Side-chain swaps in a minibinder against a DUF4377 protein

The target is a DUF4377 domain-containing protein from Echinicola pacifica, and the sequence used here may be just one domain of it. The site is built mostly from strands and their neighbouring loops, with hydrophobic side chains lying among polar and charged ones.

Target sequence: MVSCFDQQLEKNETVYIKHYPSIIVDDETSMGSLALQVQFEHQKGKDEWTLVPIDAIEGFDYTMGVNYEIEIKKAQEYDEDLEAYMIKYHYLYTIKETKVTETETFEIPLKSENFEPNNLVSHNSGSGYSLLGKLHIFCFDDCQELEEALNTNNEVTGVFRHEDNENIRLIQLK

The starting minibinder, 71 residues long: MLTKEELKEIVLELAKEKGYDAEAIGKTILLEYEEQQPKKGKLTVKLPDGIILEIFKKNGRAVRRVKKEEN

Backbone model:
């Protein structure tokens, strides 16, 4: 514990960002929302990732299907609405982008008793299925299975592959 | 939930801002963190000059706020 304070303030930092988002849960409301999966310098070499809101890195234009290595600046800045200082992240530049292959799969929670509301998937007759109104889920022959799982199970995780833009293809349900 | 890395960054900024001994207030804040085990709430800490500090997470970001005394 004692040696944990050797880090410098207002330091530029290289971070990795995963090619797919996950769900961050608000501490007060339990509301789920899309989050970047970020690996900070102190986590490198470990299988450890930090969830931050999808828009938390100011100036960063996140694209799904790409693993990023970027440089950021961390700073504690006063937020007038909260009347408090908040740690904020600022995008500086991209070091490396690596597009994942079309066969790369990934998991995103769709329903959990930890979320309020529990089910993050909506069905719009004109638009189909979406996660949080932001990611379009292509379920093809598995749409009925998806609907049944969401109606029946307390916990549902989707296994996906990337499609174009903000589209994801359902491969399997867990 | 607050991480120890977020707490370290807050401690360093407070020490610079207020002239505190970073190691001393860091030990205090980390001890309170472990004792309160703030899974959903905020960490409340008394600083050396008598200021009450609230540390919590909002929208996935760590926040520090000076608590105003209520009459």
């Amino acid at each position: 514990m004692v040696s944990c304070f050797d880090q410098q303030l207002e330091k530029n930092e290289t971070v990795y960002i995963k090619h797919y988002p996950s769900i961050i849960v608000d501490d007060e409301t339990s509301m789920g929302s899309l989050a970047l999966q970020v690996q900070f310098e102190h986590q490198k070499g470990k299988d450890e990732w930090t969830l931050v809101p999808i828009d938390a890195i100011e100036g960063f234009d996140y694209t799904m299907g790409v693993n990023y290595e970027i440089e950021i600046k961390k700073a504690q800045e006063y937020d007038e609405d909260l009347e408090a200082y908040m740690i904020k992240y600022h995008y500086l530049y991209t070091i490396k982008e690596t597009k994942v292959t079309e066969t790369e799969t990934f998991e995103i929670p769709l329903k959990s008793e930890n979320f309020e509301p529990n089910n993050l998937v909506s069905h719009n007759s004109g638009s189909g299925y979406s996660l949080l109104g932001k990611l379009h889920i292509f379920c093809f022959d598995d749409c009925q299975e998806l609907e049944e799982a969401l109606n029946t199970n307390n916990e549902v995780t989707g296994v996906f592959r990337h499609e174009d833009n903000e589209n994801i293809r359902l491969i399997q349900l867990k | 939930m607050l991480t120890k890395e977020e707490l370290k960054e807050i401690v360093l900024e407070l020490a610079k801002e207020k002239g505190y001994d970073a190691e001393a207030i860091g030990k205090t804040i980390l001890l309170e963190y472990e004792e309160q085990q703030p899974k959903k709430g905020k960490l409340t800490v008394k600083l050396p000059d008598g200021i009450i500090l609230e540390i919590f997470k909002k929208n996935g970001r760590a926040v520090r706020r000076v608590k105003k005394e209520e009459n």

Every structure and every effect on binding described here is computed, and none has been measured.

The binder starts with two main contact surfaces. Its third strand pairs with a target strand, A62 and R64 making backbone hydrogen bonds to target I87 and Y85, while R61, V63 and R65 rest against nearby target residues. Its first helix runs across target F5, L9, K74 and Q76. Each step applies its swaps to the best design so far, and swaps always refer to binder residues.

1. I10L+V11L is predicted to be tolerated, with no real change in rank. In the first helix, L10 settles against target Q76 and I87, which isoleucine only grazed. However, L11 gives up valine's contact with target F5, and binder L12 loses target L9. Gains and losses may cancel, and the starting design stays.

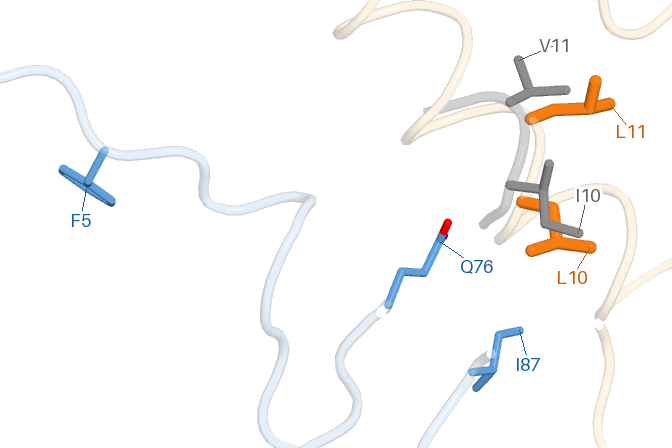
I10L+V11L beside target F5, Q76 and I87, with old side chains in gray, new ones in orange and target residues in blue. Throughout, dashed lines are the polar contacts of just the one model drawn; the description keeps to bonds found in a majority of the models.

2. E23H+R65E ranks lower. E23, in the second helix, lay against target V2, while R65 hydrogen-bonded to the backbone of target L82 and touched A84. The variant cannot be placed reliably, so its contacts are unknown. Glutamate cannot donate arginine's hydrogen bond and would bring negative charge near target E83, a plausible cost that cannot be separated from E23H.

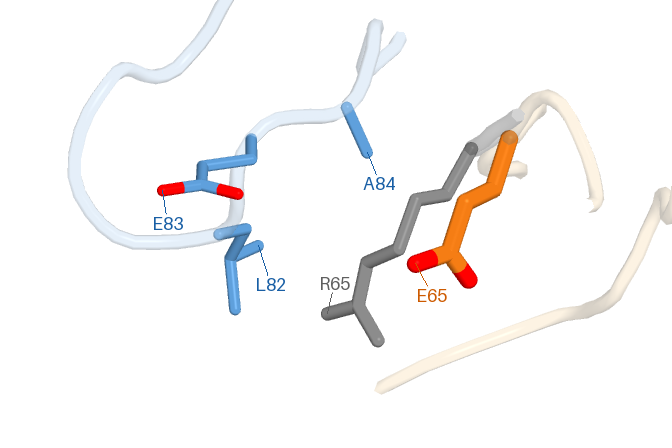
R65E with target L82, E83 and A84.

3. E5L+E9V+E13D+L30K is expected to hurt. All four helical positions touched the target: E5 at H42, E9 through a salt bridge to K74 and a hydrogen bond from its backbone to Q76, E13 at L9 and Q76, and L30 at M1 and F5. No dependable arrangement emerges afterwards. Putting a charged lysine against two hydrophobic residues is one of several possible causes.

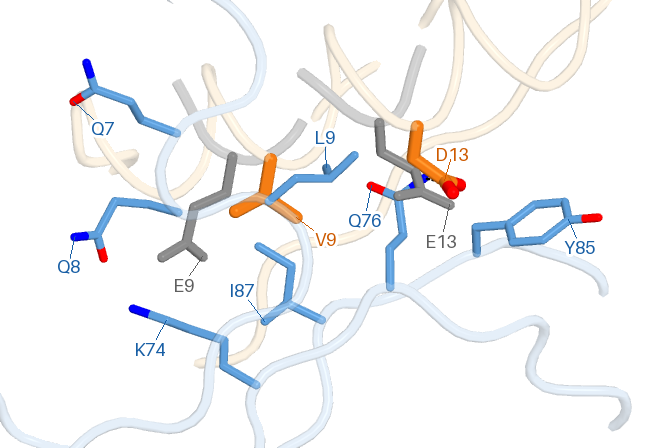
E9V+E13D near target L9, K74, Q76 and I87.

4. With K4E+L12G+K57N+G60V, the modelled interaction gets weaker. Only L12 had substantial contacts, with target F5, Q7 and L9, and the variant's position is uncertain. Glycine tends to destabilize a helix, and valine often fits poorly where a loop uses glycine, so the binder's own shape may suffer.

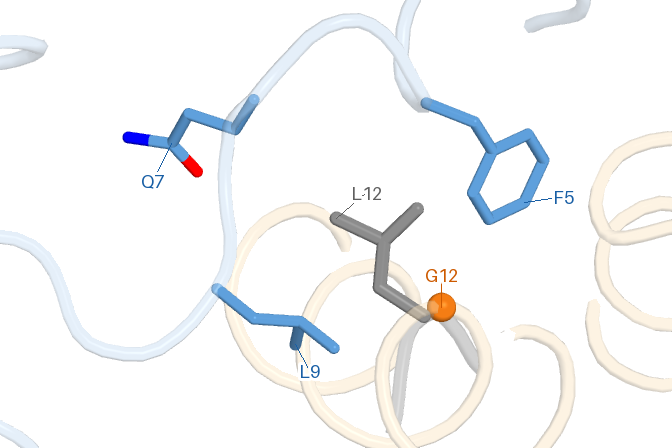
L12G, laid onto the earlier design's pose, with target F5, Q7 and L9.

5. L12E+R61F is predicted to be advantageous, and both swaps are carried forward. On the third strand, F61 keeps arginine's contacts with target A56 and M86 and adds K88. E12 abandons leucine's packing and only brushes target K11, while binder E9 and K16 also lose some packing. An aromatic ring plausibly suits the alanine and methionine surface better than a charged group does, though neither swap is tested alone.

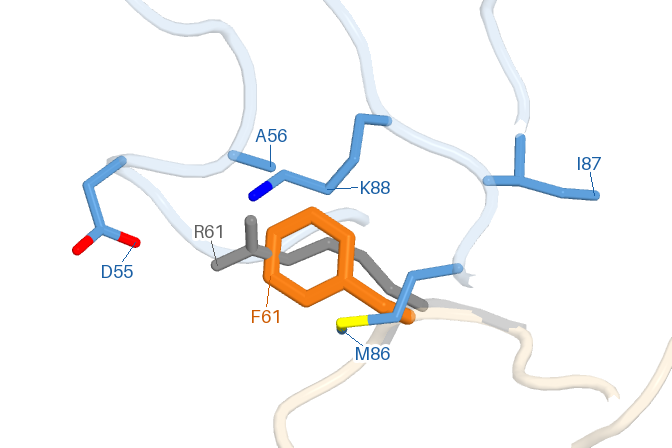
R61F among target D55, A56, M86, I87 and K88.

6. A62P+R64Y is inferior by the score to the new best design so far. Y64 preserves arginine's hydrogen bonds to target Q76 and Y85 and adds packing against Q76. P62 keeps a backbone hydrogen bond with target I87 but loses the packing there, and binder E9 loses its bond to target Q76. Proline's rigid ring is often awkward in a strand, which may outweigh anything tyrosine offers.

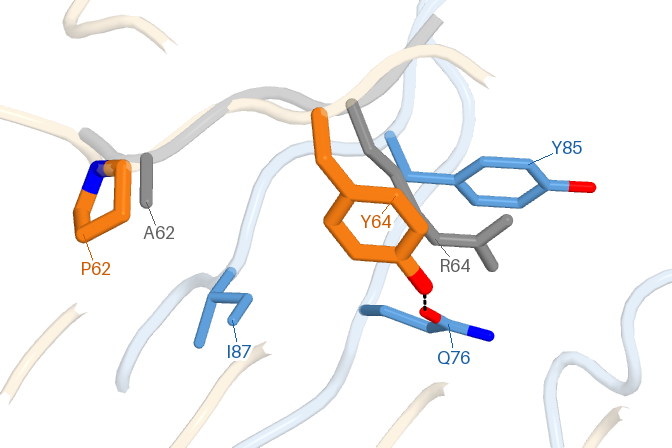
A62P+R64Y facing target Q76, Y85 and I87.

7. E6L+E12Y+K16R+A62G is predicted to be severely damaging. The three helix positions had only glancing contacts, whereas A62 both paired with and leaned on target I87. Glycine could loosen that strand, but without a trustworthy model of the new complex this remains a guess.

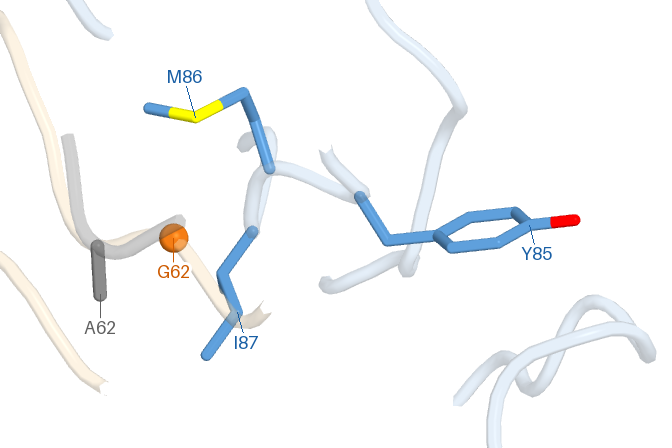
A62G alongside target Y85, M86 and I87.

8. E13F+Q37H+V63S+R64Y ranks about level and is not kept. F13 extends glutamate's contacts with target L9 and Q76 to include E10 and I87, and Y64 again adds packing against target Q76. Meanwhile, the smaller S63 retains target M86 but loses L82, and binder A62 stops leaning on target I87. Loop position 37 makes no lasting contact either way. Added aromatic packing may be offset by losses along the strand.

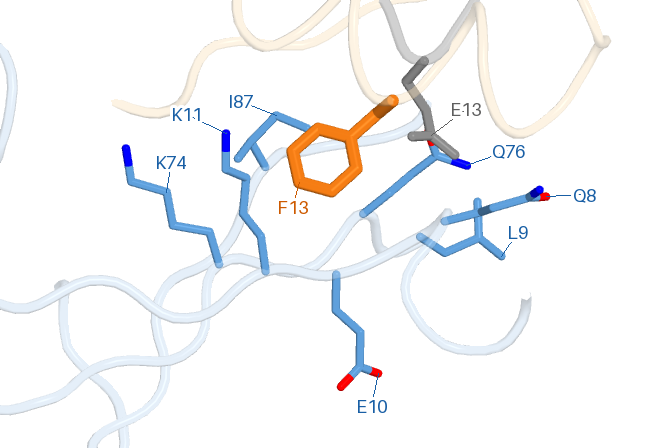
E13F among target L9, E10, K74, Q76 and I87.

9. E5L+N59K+V63L+R65I ranks far lower. Previously, E5 touched target H42, loop residue N59 skimmed target D26 and P53, and V63 and R65 together held target L82, A84 and M86. The new contacts cannot be read with confidence. Isoleucine lacks arginine's hydrogen-bond donors, so the result echoes step 2, again with other swaps mixed in.

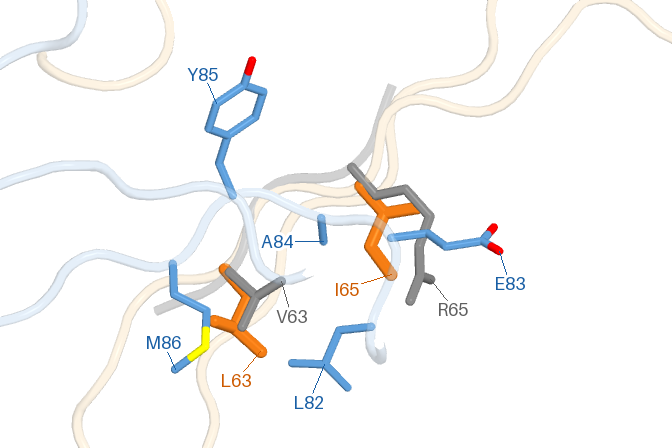
V63L+R65I along the target stretch from L82 to M86.

10. The modelled interaction gets much weaker with E13F+E35K. E13 lay against target L9 and Q76, E35 in the second helix had no stable target contact, and the variant finds no convincing placement. Since F13 was accommodated in step 8, either E35K or the absence of that step's other swaps may matter. The contacts do not explain the drop.

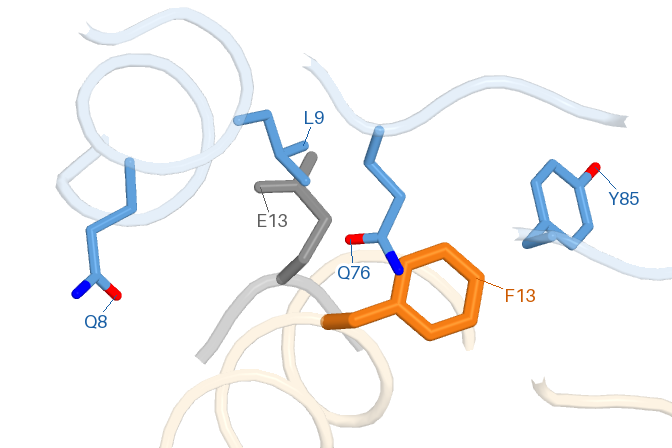
E13F with target Q8, L9, Q76 and Y85.

11. E5Q+E6D+E13K+F61N is expected to hurt badly. N61 replaces the ring that covered target A56, M86 and K88 with a small polar group, and K13 reverses the charge beside target L9 and Q76. The milder swaps at 5 and 6 alter residues that lay near target H42 and I87. Lost hydrophobic cover is a reasonable suspect, although the resulting complex is too uncertain to check.

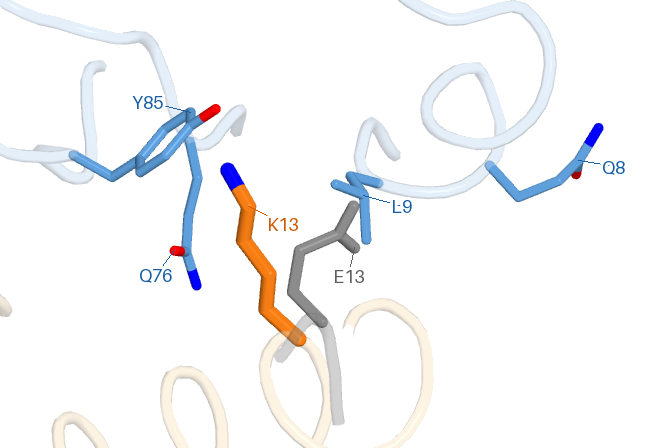
E13K near target Q8, L9, Q76 and Y85.

12. K16Y+A62I is predicted to be damaging. Position 16 remains marginal, shifting from target Q7 and Q8 to F5. I62 keeps alanine's contacts with target I87, and binder E17 gains a hydrogen bond to target Y85. However, F61 loses target K88 and V63 loses target M86, suggesting that the branched side chain disturbs its strand neighbours.

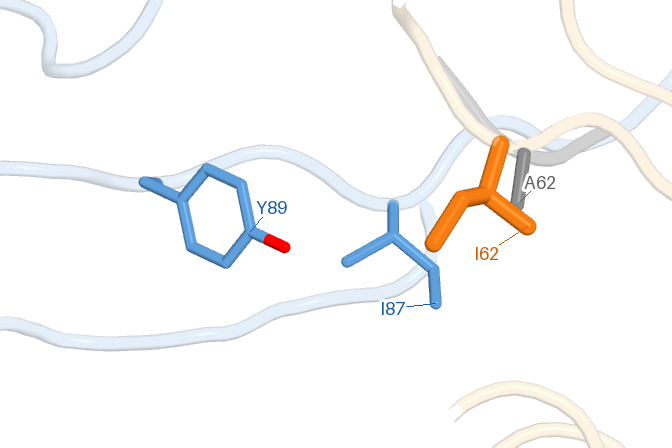
A62I beside target I87 and Y89.

13. E13R+K58F ranks lower. R13 still meets target L9 and Q76, and F58, on the second strand, still meets target L82, so the contacts offer no explanation. A positive charge at 13 might be unwelcome near target K74, which would also fit step 11.

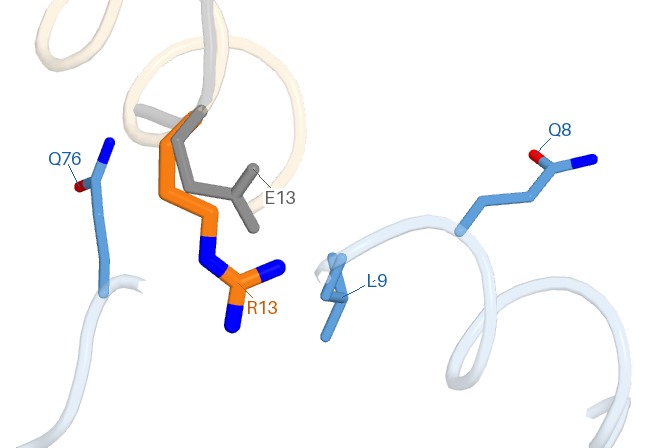
E13R against target Q8, L9 and Q76.

14. E9R+E17R+K40N+R64E is far inferior by the score. No reliable complex results, but R9 would put a positive charge where glutamate paired with target K74, and E64 replaces the arginine that engaged target Q76 and Y85. E17 and K40 had only slight contacts, with target Y85 and D27. The charge reversals probably upset the match between the surfaces, though none can be singled out.

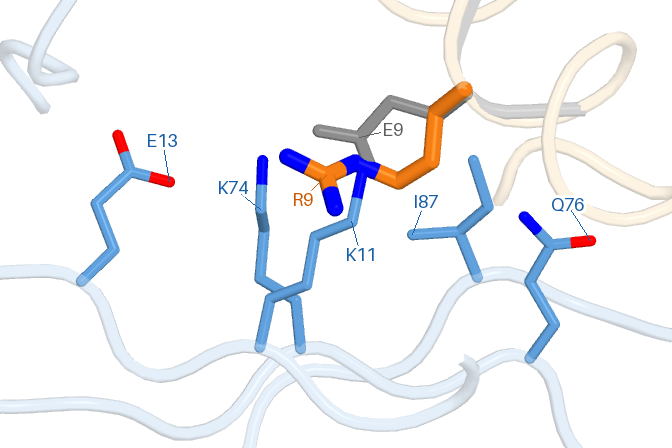
E9R, laid onto the earlier design's pose, with target K11, E13, K74, Q76 and I87.

15. With E9I+E17Q, the modelled interaction gets weaker. I9 trades the salt bridge for packing against target K74, Q76 and I87, and Q17 sits more fully on target Y85. Binder E5 takes over the bridge to target K74, along with E9's unfavourable closeness to the target's own E13. The added packing brings no predicted benefit, and the contacts leave the reason unclear.

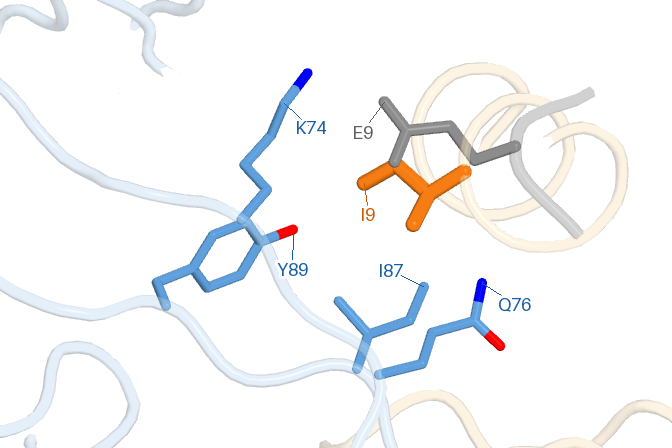
E9I with target K74, Q76, I87 and Y89.

16. E9Q+E13F+E17M+R64Y is predicted to be strongly advantageous, and all four swaps are kept. Q9 gives up its links to target K74 and Q76, escapes the like charge of target E13, and hydrogen-bonds to and rests on target Y89. F13 spreads across target L9, E10, K74, Q76 and I87. M17 reaches target F5, Q76 and Y85, where glutamate scarcely met Y85. Y64 retains arginine's hydrogen bonds and now covers target Q76, Y85, M86 and I87. The gain comes even though A62 loses its hold on target I87 and F61 loses target K88. Three large uncharged side chains now converge on target Q76, plausibly joining helix and strand into one packed surface. F13 and Y64 gave no net gain in step 8, so Q9, M17 or retaining V63 may make the difference.

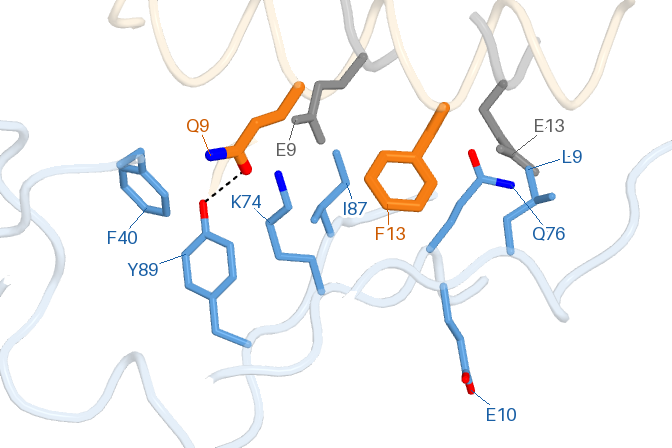
E9Q+E13F among target L9, E10, F40, K74, Q76, I87 and Y89.

The best design overall comes from step 16. It carries E9Q+L12E+E13F+E17M+R61F+R64Y, ranks far above the start and has a confidently predicted interface.

Final sequence: MLTKEELKQIVEFLAKMKGYDAEAIGKTILLEYEEQQPKKGKLTVKLPDGIILEIFKKNGFAVYRVKKEEN

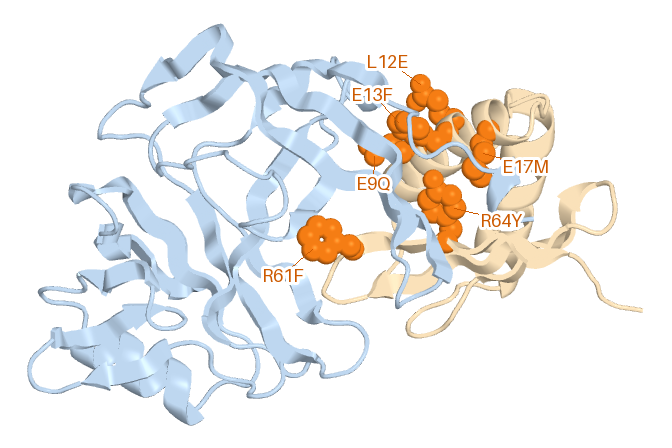
The whole final complex, with the target in pale blue, the binder in pale orange and side chains that differ from the start as orange spheres.

For this target, the predictions favor a cluster of aromatic and hydrophobic side chains around its Q76, Y85 and I87. The binder supplies phenylalanine at 13, flexible methionine at 17 and tyrosine at 64, which both packs and hydrogen-bonds. Beside that cluster they favor polar partners, with neutral Q9 meeting target Y89 and E12 forming a salt bridge to target K11. Along the third strand, they favor an aromatic residue at 61 over target P53, A56 and M86, valine at 63 against target M86, backbone pairing between 64 and target Y85, and arginine at 65 to hydrogen-bond with the backbone of target L82 and E83.

The predictions argue against positive charge at binder positions 9 and 13, glutamate at 64, a small polar residue at 61, loss of R65, and proline, glycine or isoleucine in place of A62. Every swap was tested alongside others, so these preferences belong to combinations: the same F13 appears in designs ranking level, far lower and far higher.